# Fitting a minibinder to a DUF2690 domain

The target is a DUF2690 domain-containing protein from Thermomonosporaceae, possibly one domain of it: MATATAAEAAAAPRSSAACTNAAGKYHGNVVGSHALVGYDSQGRPMEEGGTVKVWHSAACGTLWARVVKRAKYKDVARDTGISIDFYNTDLQRDDYLSSYAMTQGALETRAVPVGAHGSAQVGAAFLGDYEYTADQTVTF

The starting design is a 71-residue minibinder: MRPLTDEEKKEVFMGKPLIGVLEQSLLSDGMSEADQERLRRLKARANDPEGVARALAFLRKLRKEARERQR

The site lies across the target's β-strands, where small residues (Gly81, Gly123, Ala125) are flanked by larger ones (Tyr100, Leu127) and acids (Asp79, Asp85, Glu131, Asp135). The binder lays its first helix on this surface, with Arg60 reaching in from its third.

Everything said here about structure and binding comes from computed predictions, not measurements. Each candidate mutates the current lead, the best binder so far, and replaces it only if it does better.

## The central strands and their acidic rim

What does Leu18→Gly + Arg60→Met do, given that Leu18 rests on the target's Ala125, Glu131 and Thr133, and Arg60 forms a salt bridge with that glutamate? Predicted binding is far weaker, and no reliable bound arrangement emerges. Lost packing, a more flexible helix and the missing charge pair could all contribute.

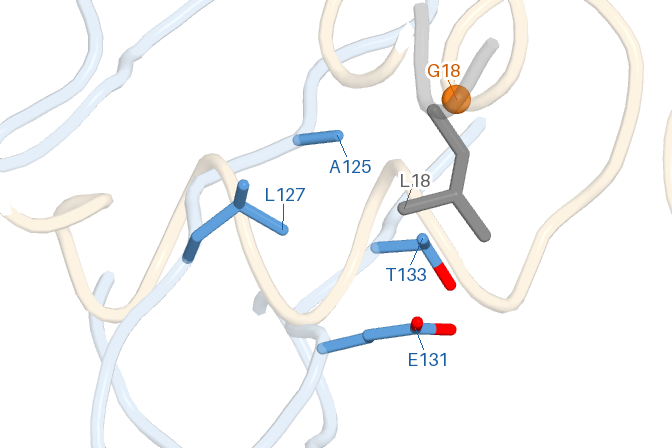
Leu18→Gly overlaid on the earlier pose, with the old residue gray, the new one orange, and target Ala125, Leu127, Glu131 and Thr133 blue. These views use one predicted model apiece and draw its polar contacts as dashes; the description keeps to bonds found in a majority of the models.

How about Lys10→Arg + Leu18→Ile + Leu39→Val, changing the same Leu18, a lysine that grazes target Asp135, and a second-helix leucine without steady target contact? Predicted affinity is higher, and this becomes the current lead. Arg10 brushes target Gln121, Ile18 keeps only Thr133, and Val39 stays uninvolved. The binder's Lys16 gains a backbone hydrogen bond to target Tyr100, while its Ser25 loses a bond to target Asp79. These shifts do not clearly explain the gain.

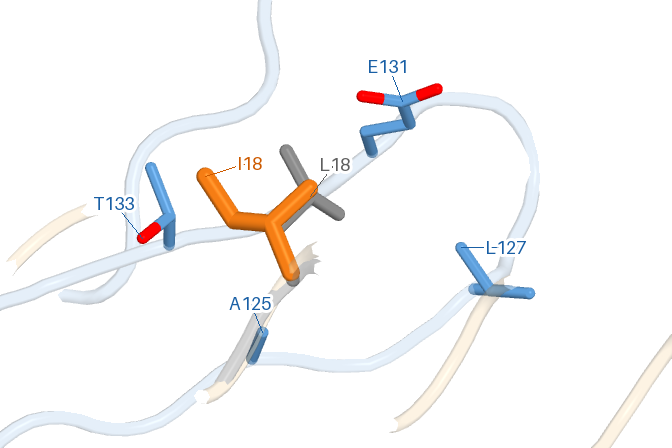
Leu18→Ile beside target Ala125, Leu127, Glu131 and Thr133.

The binder's Phe13 now covers target Ser83, Asp85, Gln121, Val122, Gly123 and Asp135, so what follows from Phe13→Tyr? Predicted binding is weaker. Tyrosine retains only the target's Gln121 and Asp135; binder Ser25 recovers its hydrogen bond, but Lys16 loses its own. The added hydroxyl probably keeps the ring from settling as before.

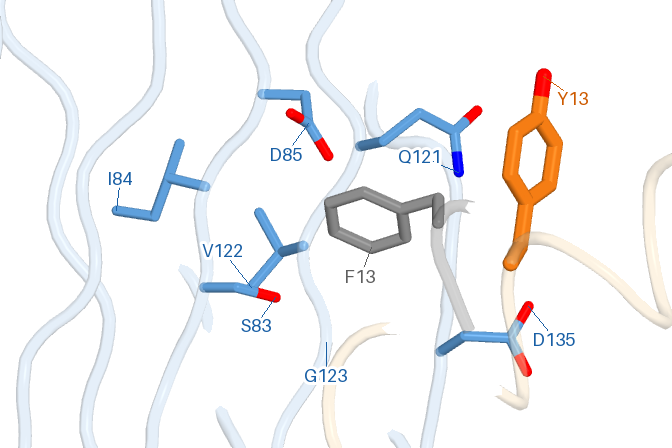
Phe13→Tyr among target Ser83, Asp85, Gln121 and Asp135.

What happens with Lys16→Leu, where the lysine pairs with target Asp85 and makes the backbone bond to Tyr100? Predicted affinity is much lower. Leucine keeps that bond and touches target Tyr96, but this packing apparently cannot replace the salt bridge in this design.

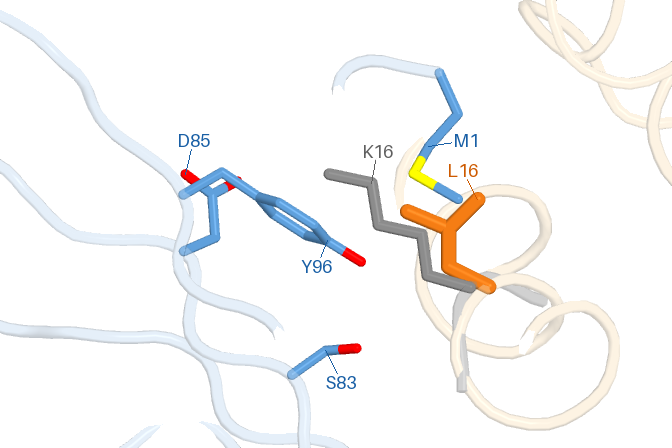
Lys16→Leu near target Ser83, Asp85 and Tyr96.

And Pro17→Gly + Arg60→Leu, when the proline sits on target Gly123, Ala124 and Ala125 and the arginine pairs with Glu131? Predicted binding is much weaker, with the binder's placement uncertain. Glycine probably leaves a gap and leucine cannot pair with an acid, but their effects cannot be separated.

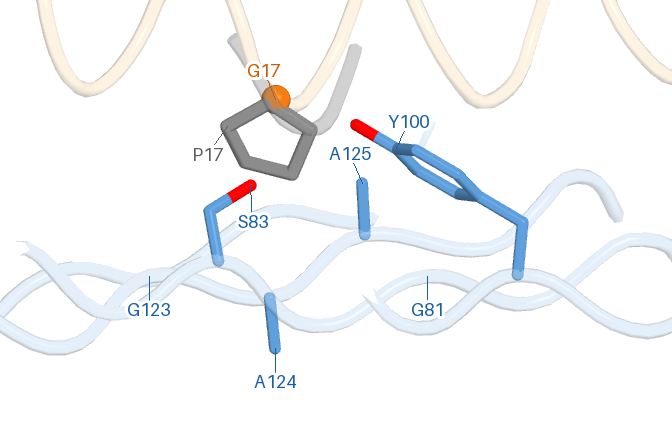
Pro17→Gly overlaid on the earlier pose, by target Gly123, Ala124 and Ala125.

Where does Lys16→Arg + Ile18→Val + Arg63→Pro take us, when the old residues respectively pair with target Asp85, touch Thr133 and skim Leu127? To far lower predicted affinity, without a dependable docking position. The first two mutations are conservative, but proline may disrupt the third helix; any of them could be responsible.

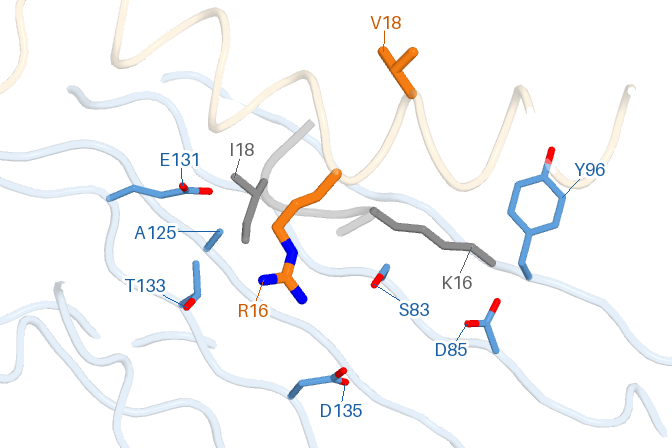
Lys16→Arg + Ile18→Val near target Asp85, Tyr96 and Thr133.

What does Pro17→Leu do alone, at the contact with the target's Gly123, Ala124 and Ala125? Predicted binding is stronger, and the mutation is carried forward. Leucine keeps those partners and adds target Gly81, Ile82, Ser83 and Tyr100, while the binder's Phe13 and Met14 extend their packing. It likely fills the space above the small residues and may also regularize the helix. Binder Lys16 loses its salt bridge and hydrogen bond, so neither seems essential in this setting.

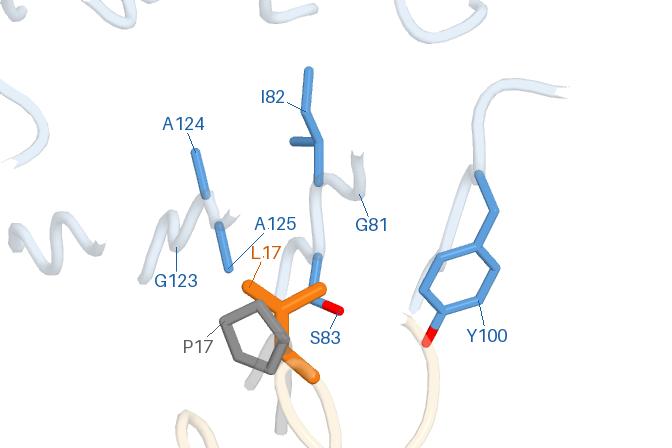
Pro17→Leu over target Gly81, Ser83, Tyr100, Gly123 and Ala125.

## Around the target's Tyr100 and Leu127

Consider Phe13→Met + Val21→Tyr + Leu22→Tyr. Phe13 lies around target Ser83 and Gln121, Val21 meets target Asp79, Tyr100, Ala125 and Leu127, and Leu22 shares that leucine. What should we expect? Predicted binding is far weaker, and no convincing complex forms. The tyrosines may crowd the surface, while methionine lacks phenylalanine's flat face.

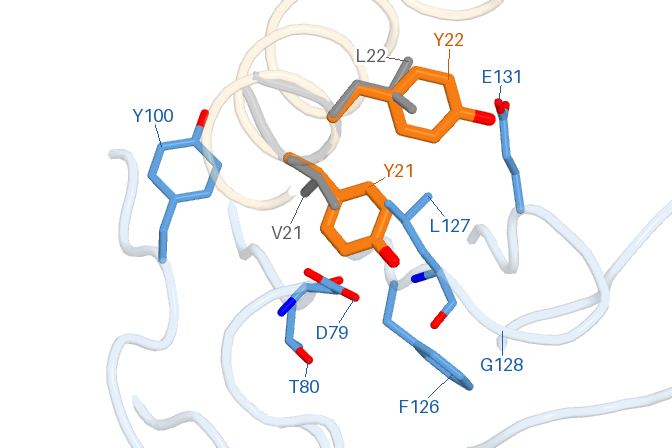
Val21→Tyr + Leu22→Tyr overlaid on the earlier pose, near target Asp79, Tyr100 and Leu127.

How does Leu22→Val fare, at the contact with target Leu127? Predicted affinity is essentially unchanged, so the current lead stays. Valine still reaches that partner, suggesting that a shorter aliphatic side chain suffices.

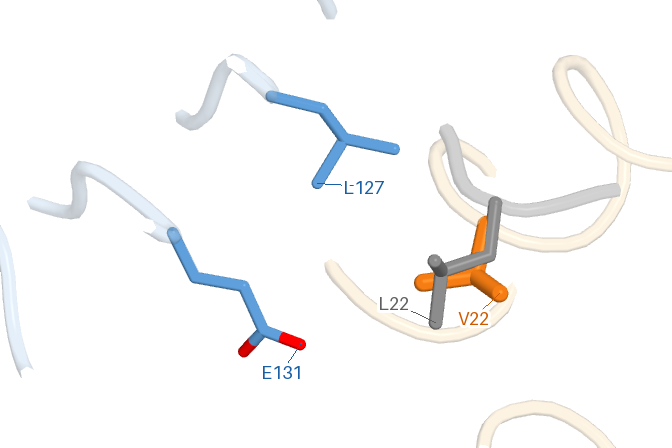
Leu22→Val beside target Leu127 and Glu131.

The binder's Gln24 hydrogen-bonds to the backbone of target Arg78 and Ala101 and leans on Tyr100 and Met102, while its Arg63 touches target Leu127. What comes of Gln24→Phe + Arg63→Ser? Higher predicted affinity, and both mutations are kept. Phe24 lies against target Asp79, Tyr100, Ala101 and Met102, Ser63 makes no lasting contact, and binder Asp29 loses its salt bridge to target Arg78. Ring packing plausibly outweighs the lost polar bonds, though Ser63 may contribute.

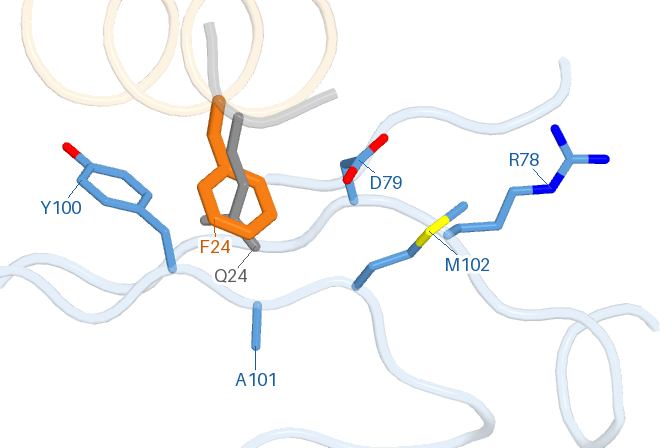
Gln24→Phe among target Arg78, Asp79, Tyr100, Ala101 and Met102.

What about Gly20→Tyr + Val21→Met, where glycine scarcely reaches target Tyr100 and valine sits among Asp79, Tyr100 and Leu127? This candidate's predicted binding is much weaker. Tyr20 meets target Ser98 and Tyr100, and Met21 spreads more widely, but binder Phe24 loses target Asp79, Ala101 and Met102. Added bulk may prop the helix away from that patch.

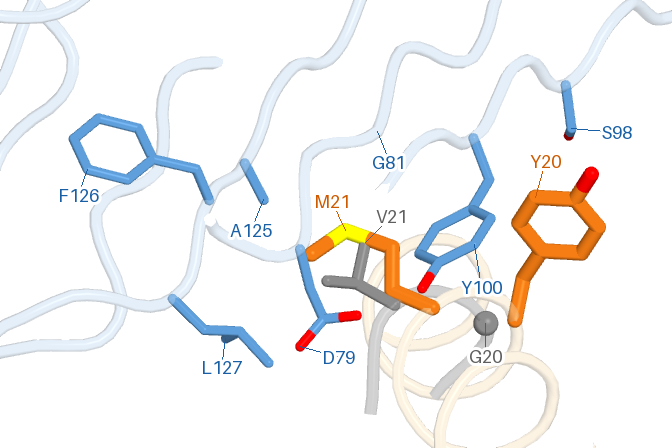
Gly20→Tyr + Val21→Met near target Asp79, Ser98, Tyr100 and Leu127.

## Along the binder's first helix

How does Phe13→Met + Val21→Glu + Ser25→Pro play out, replacing the ring over target Ser83, the valine by target Asp79, and a serine hydrogen-bonded to that aspartate? Predicted affinity is far lower, and the binding position is unresolved. Repulsion between acids, a proline-distorted helix and the lost ring are all plausible causes.

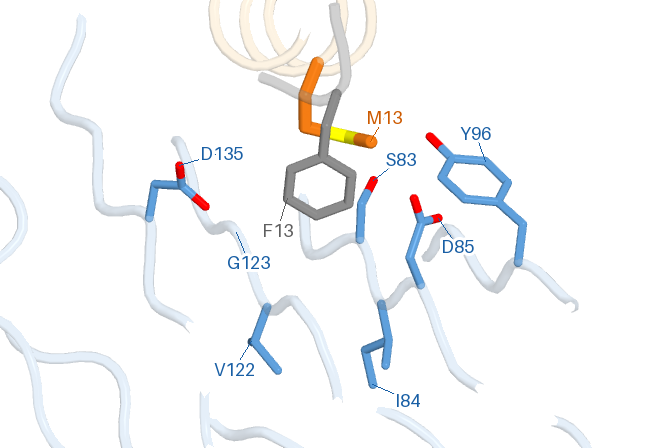
Phe13→Met overlaid on the earlier pose, near target Ser83, Asp85 and Gly123.

What results from Leu17→Asn + Phe24→Leu, with Leu17 covering the target's Gly81 and Gly123 region and Phe24 its Tyr100 patch? Much weaker predicted binding. Asn17 hydrogen-bonds to target Ser83 but packs only against Gly123, and Leu24 misses target Met102. The new bond seems poor compensation for the lost nonpolar contact.

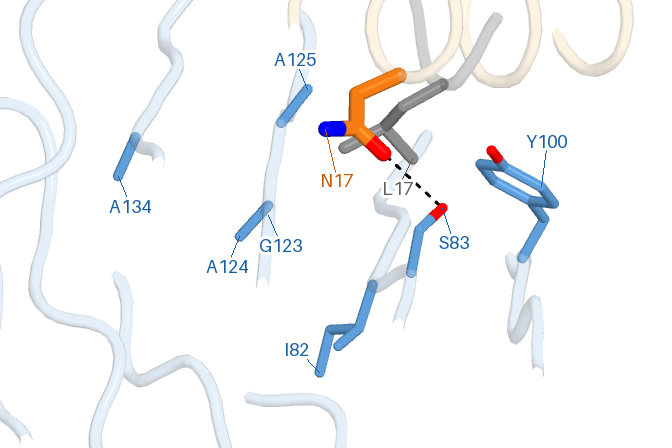
Leu17→Asn near target Ser83, Gly123 and Ala125.

And Leu17→Phe, over those same small target residues? Predicted affinity is much lower. The ring retains all of leucine's partners and adds target Tyr100, so the contacts do not explain the result. Its larger, rigid shape may fit less comfortably.

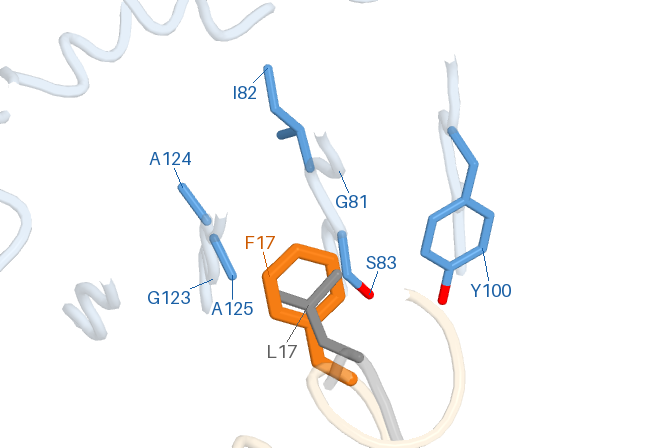
Leu17→Phe over target Gly81, Tyr100, Gly123 and Ala125.

## The target's Asp79 and Met102 edge

What does Phe24→Lys + Arg60→Gln bring, when the ring spans target Asp79 and Tyr100 through Met102, and the arginine pairs with Glu131? Predicted binding is far weaker. Lys24 touches only target Tyr100, forming no salt bridge with Asp79, while Gln60 hydrogen-bonds to target Glu131. Reduced packing and the lost charge pair may both matter.

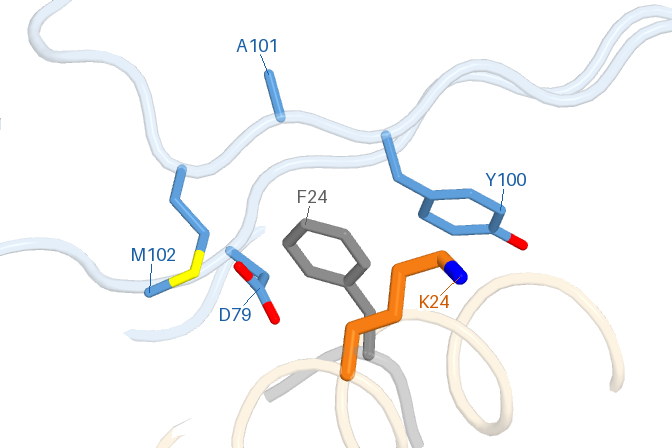
Phe24→Lys beside target Asp79, Tyr100, Ala101 and Met102.

Suppose we take that ring and the serine bonded to target Asp79: what does Phe24→Tyr + Ser25→Thr give? Lower predicted affinity. Thr25 keeps the bond and adds target Leu127, but Tyr24 loses contact with the aspartate. The hydroxyl may shift the ring, or branched threonine may suit the helix less well.

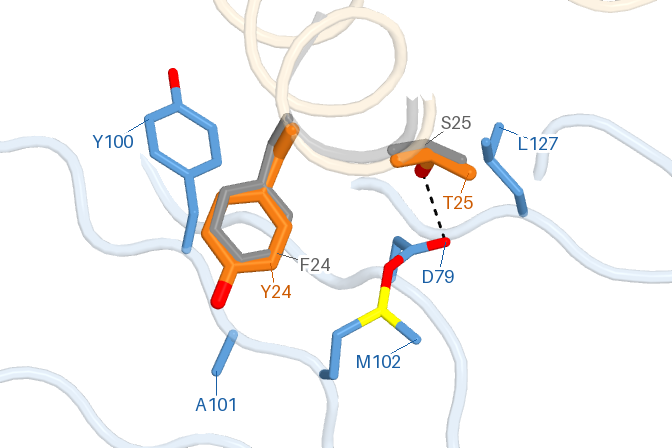
Phe24→Tyr + Ser25→Thr near target Asp79, Tyr100, Met102 and Leu127.

How about Lys16→Thr + Phe24→Leu + Ser25→Leu, changing that same pair and a lysine that now only brushes target Tyr100? Predicted binding is much weaker, with no trustworthy placement. Removing both the ring and serine's hydroxyl may loosen this end of the helix, although no mutation is isolated.

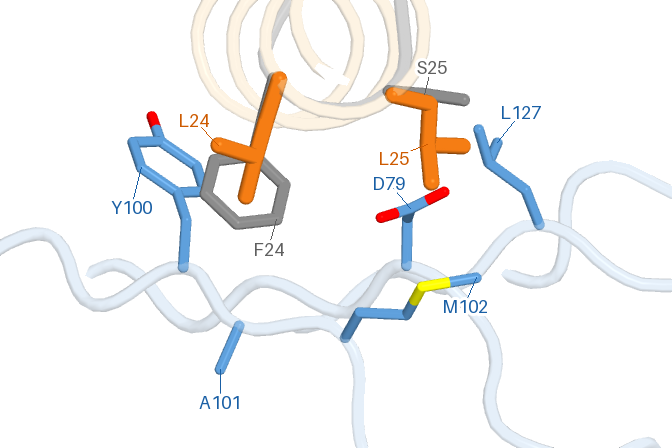
Phe24→Leu + Ser25→Leu overlaid on the earlier pose, near target Asp79, Tyr100 and Met102.

## The whole interface

The best design carries Lys10→Arg + Pro17→Leu + Leu18→Ile + Gln24→Phe + Leu39→Val + Arg63→Ser: MRPLTDEEKREVFMGKLIIGVLEFSLLSDGMSEADQERVRRLKARANDPEGVARALAFLRKLSKEARERQR

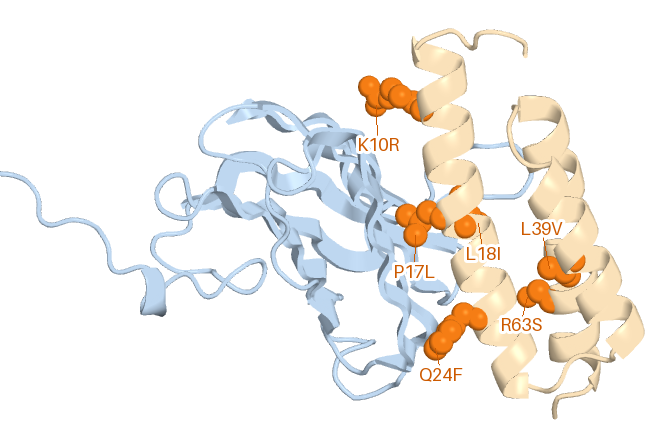
The final complex, with the target pale blue, the binder pale orange, and side chains that differ from the start as orange spheres.

Its predicted binding is far stronger than the starting design's, and its interface is confidently modelled.

So what does this target want? The predictions favor a nonpolar stripe along the binder's first helix: Phe13 over target Ser83 and Gln121, Leu17 over the small central residues, Val21 between target Tyr100 and Leu127, and Phe24 by target Met102. Single mutations give the clearest evidence, favoring phenylalanine over tyrosine at 13 and leucine over proline or phenylalanine at 17. The binder's Met14, Ile18 and Leu22 add packing, with valine doing about as well at 22.

Polar contacts border the stripe, joining binder Arg10, Ser25 and Arg60 to target Asp135, Asp79 and Glu131 respectively, though none was tested alone. The predictions also argue against the combinations that put glycine or polar residues in the stripe, bulk at 20 and 21, or new prolines in helices. Above all, they favor side chains that fit the available space over those that merely touch more of the target.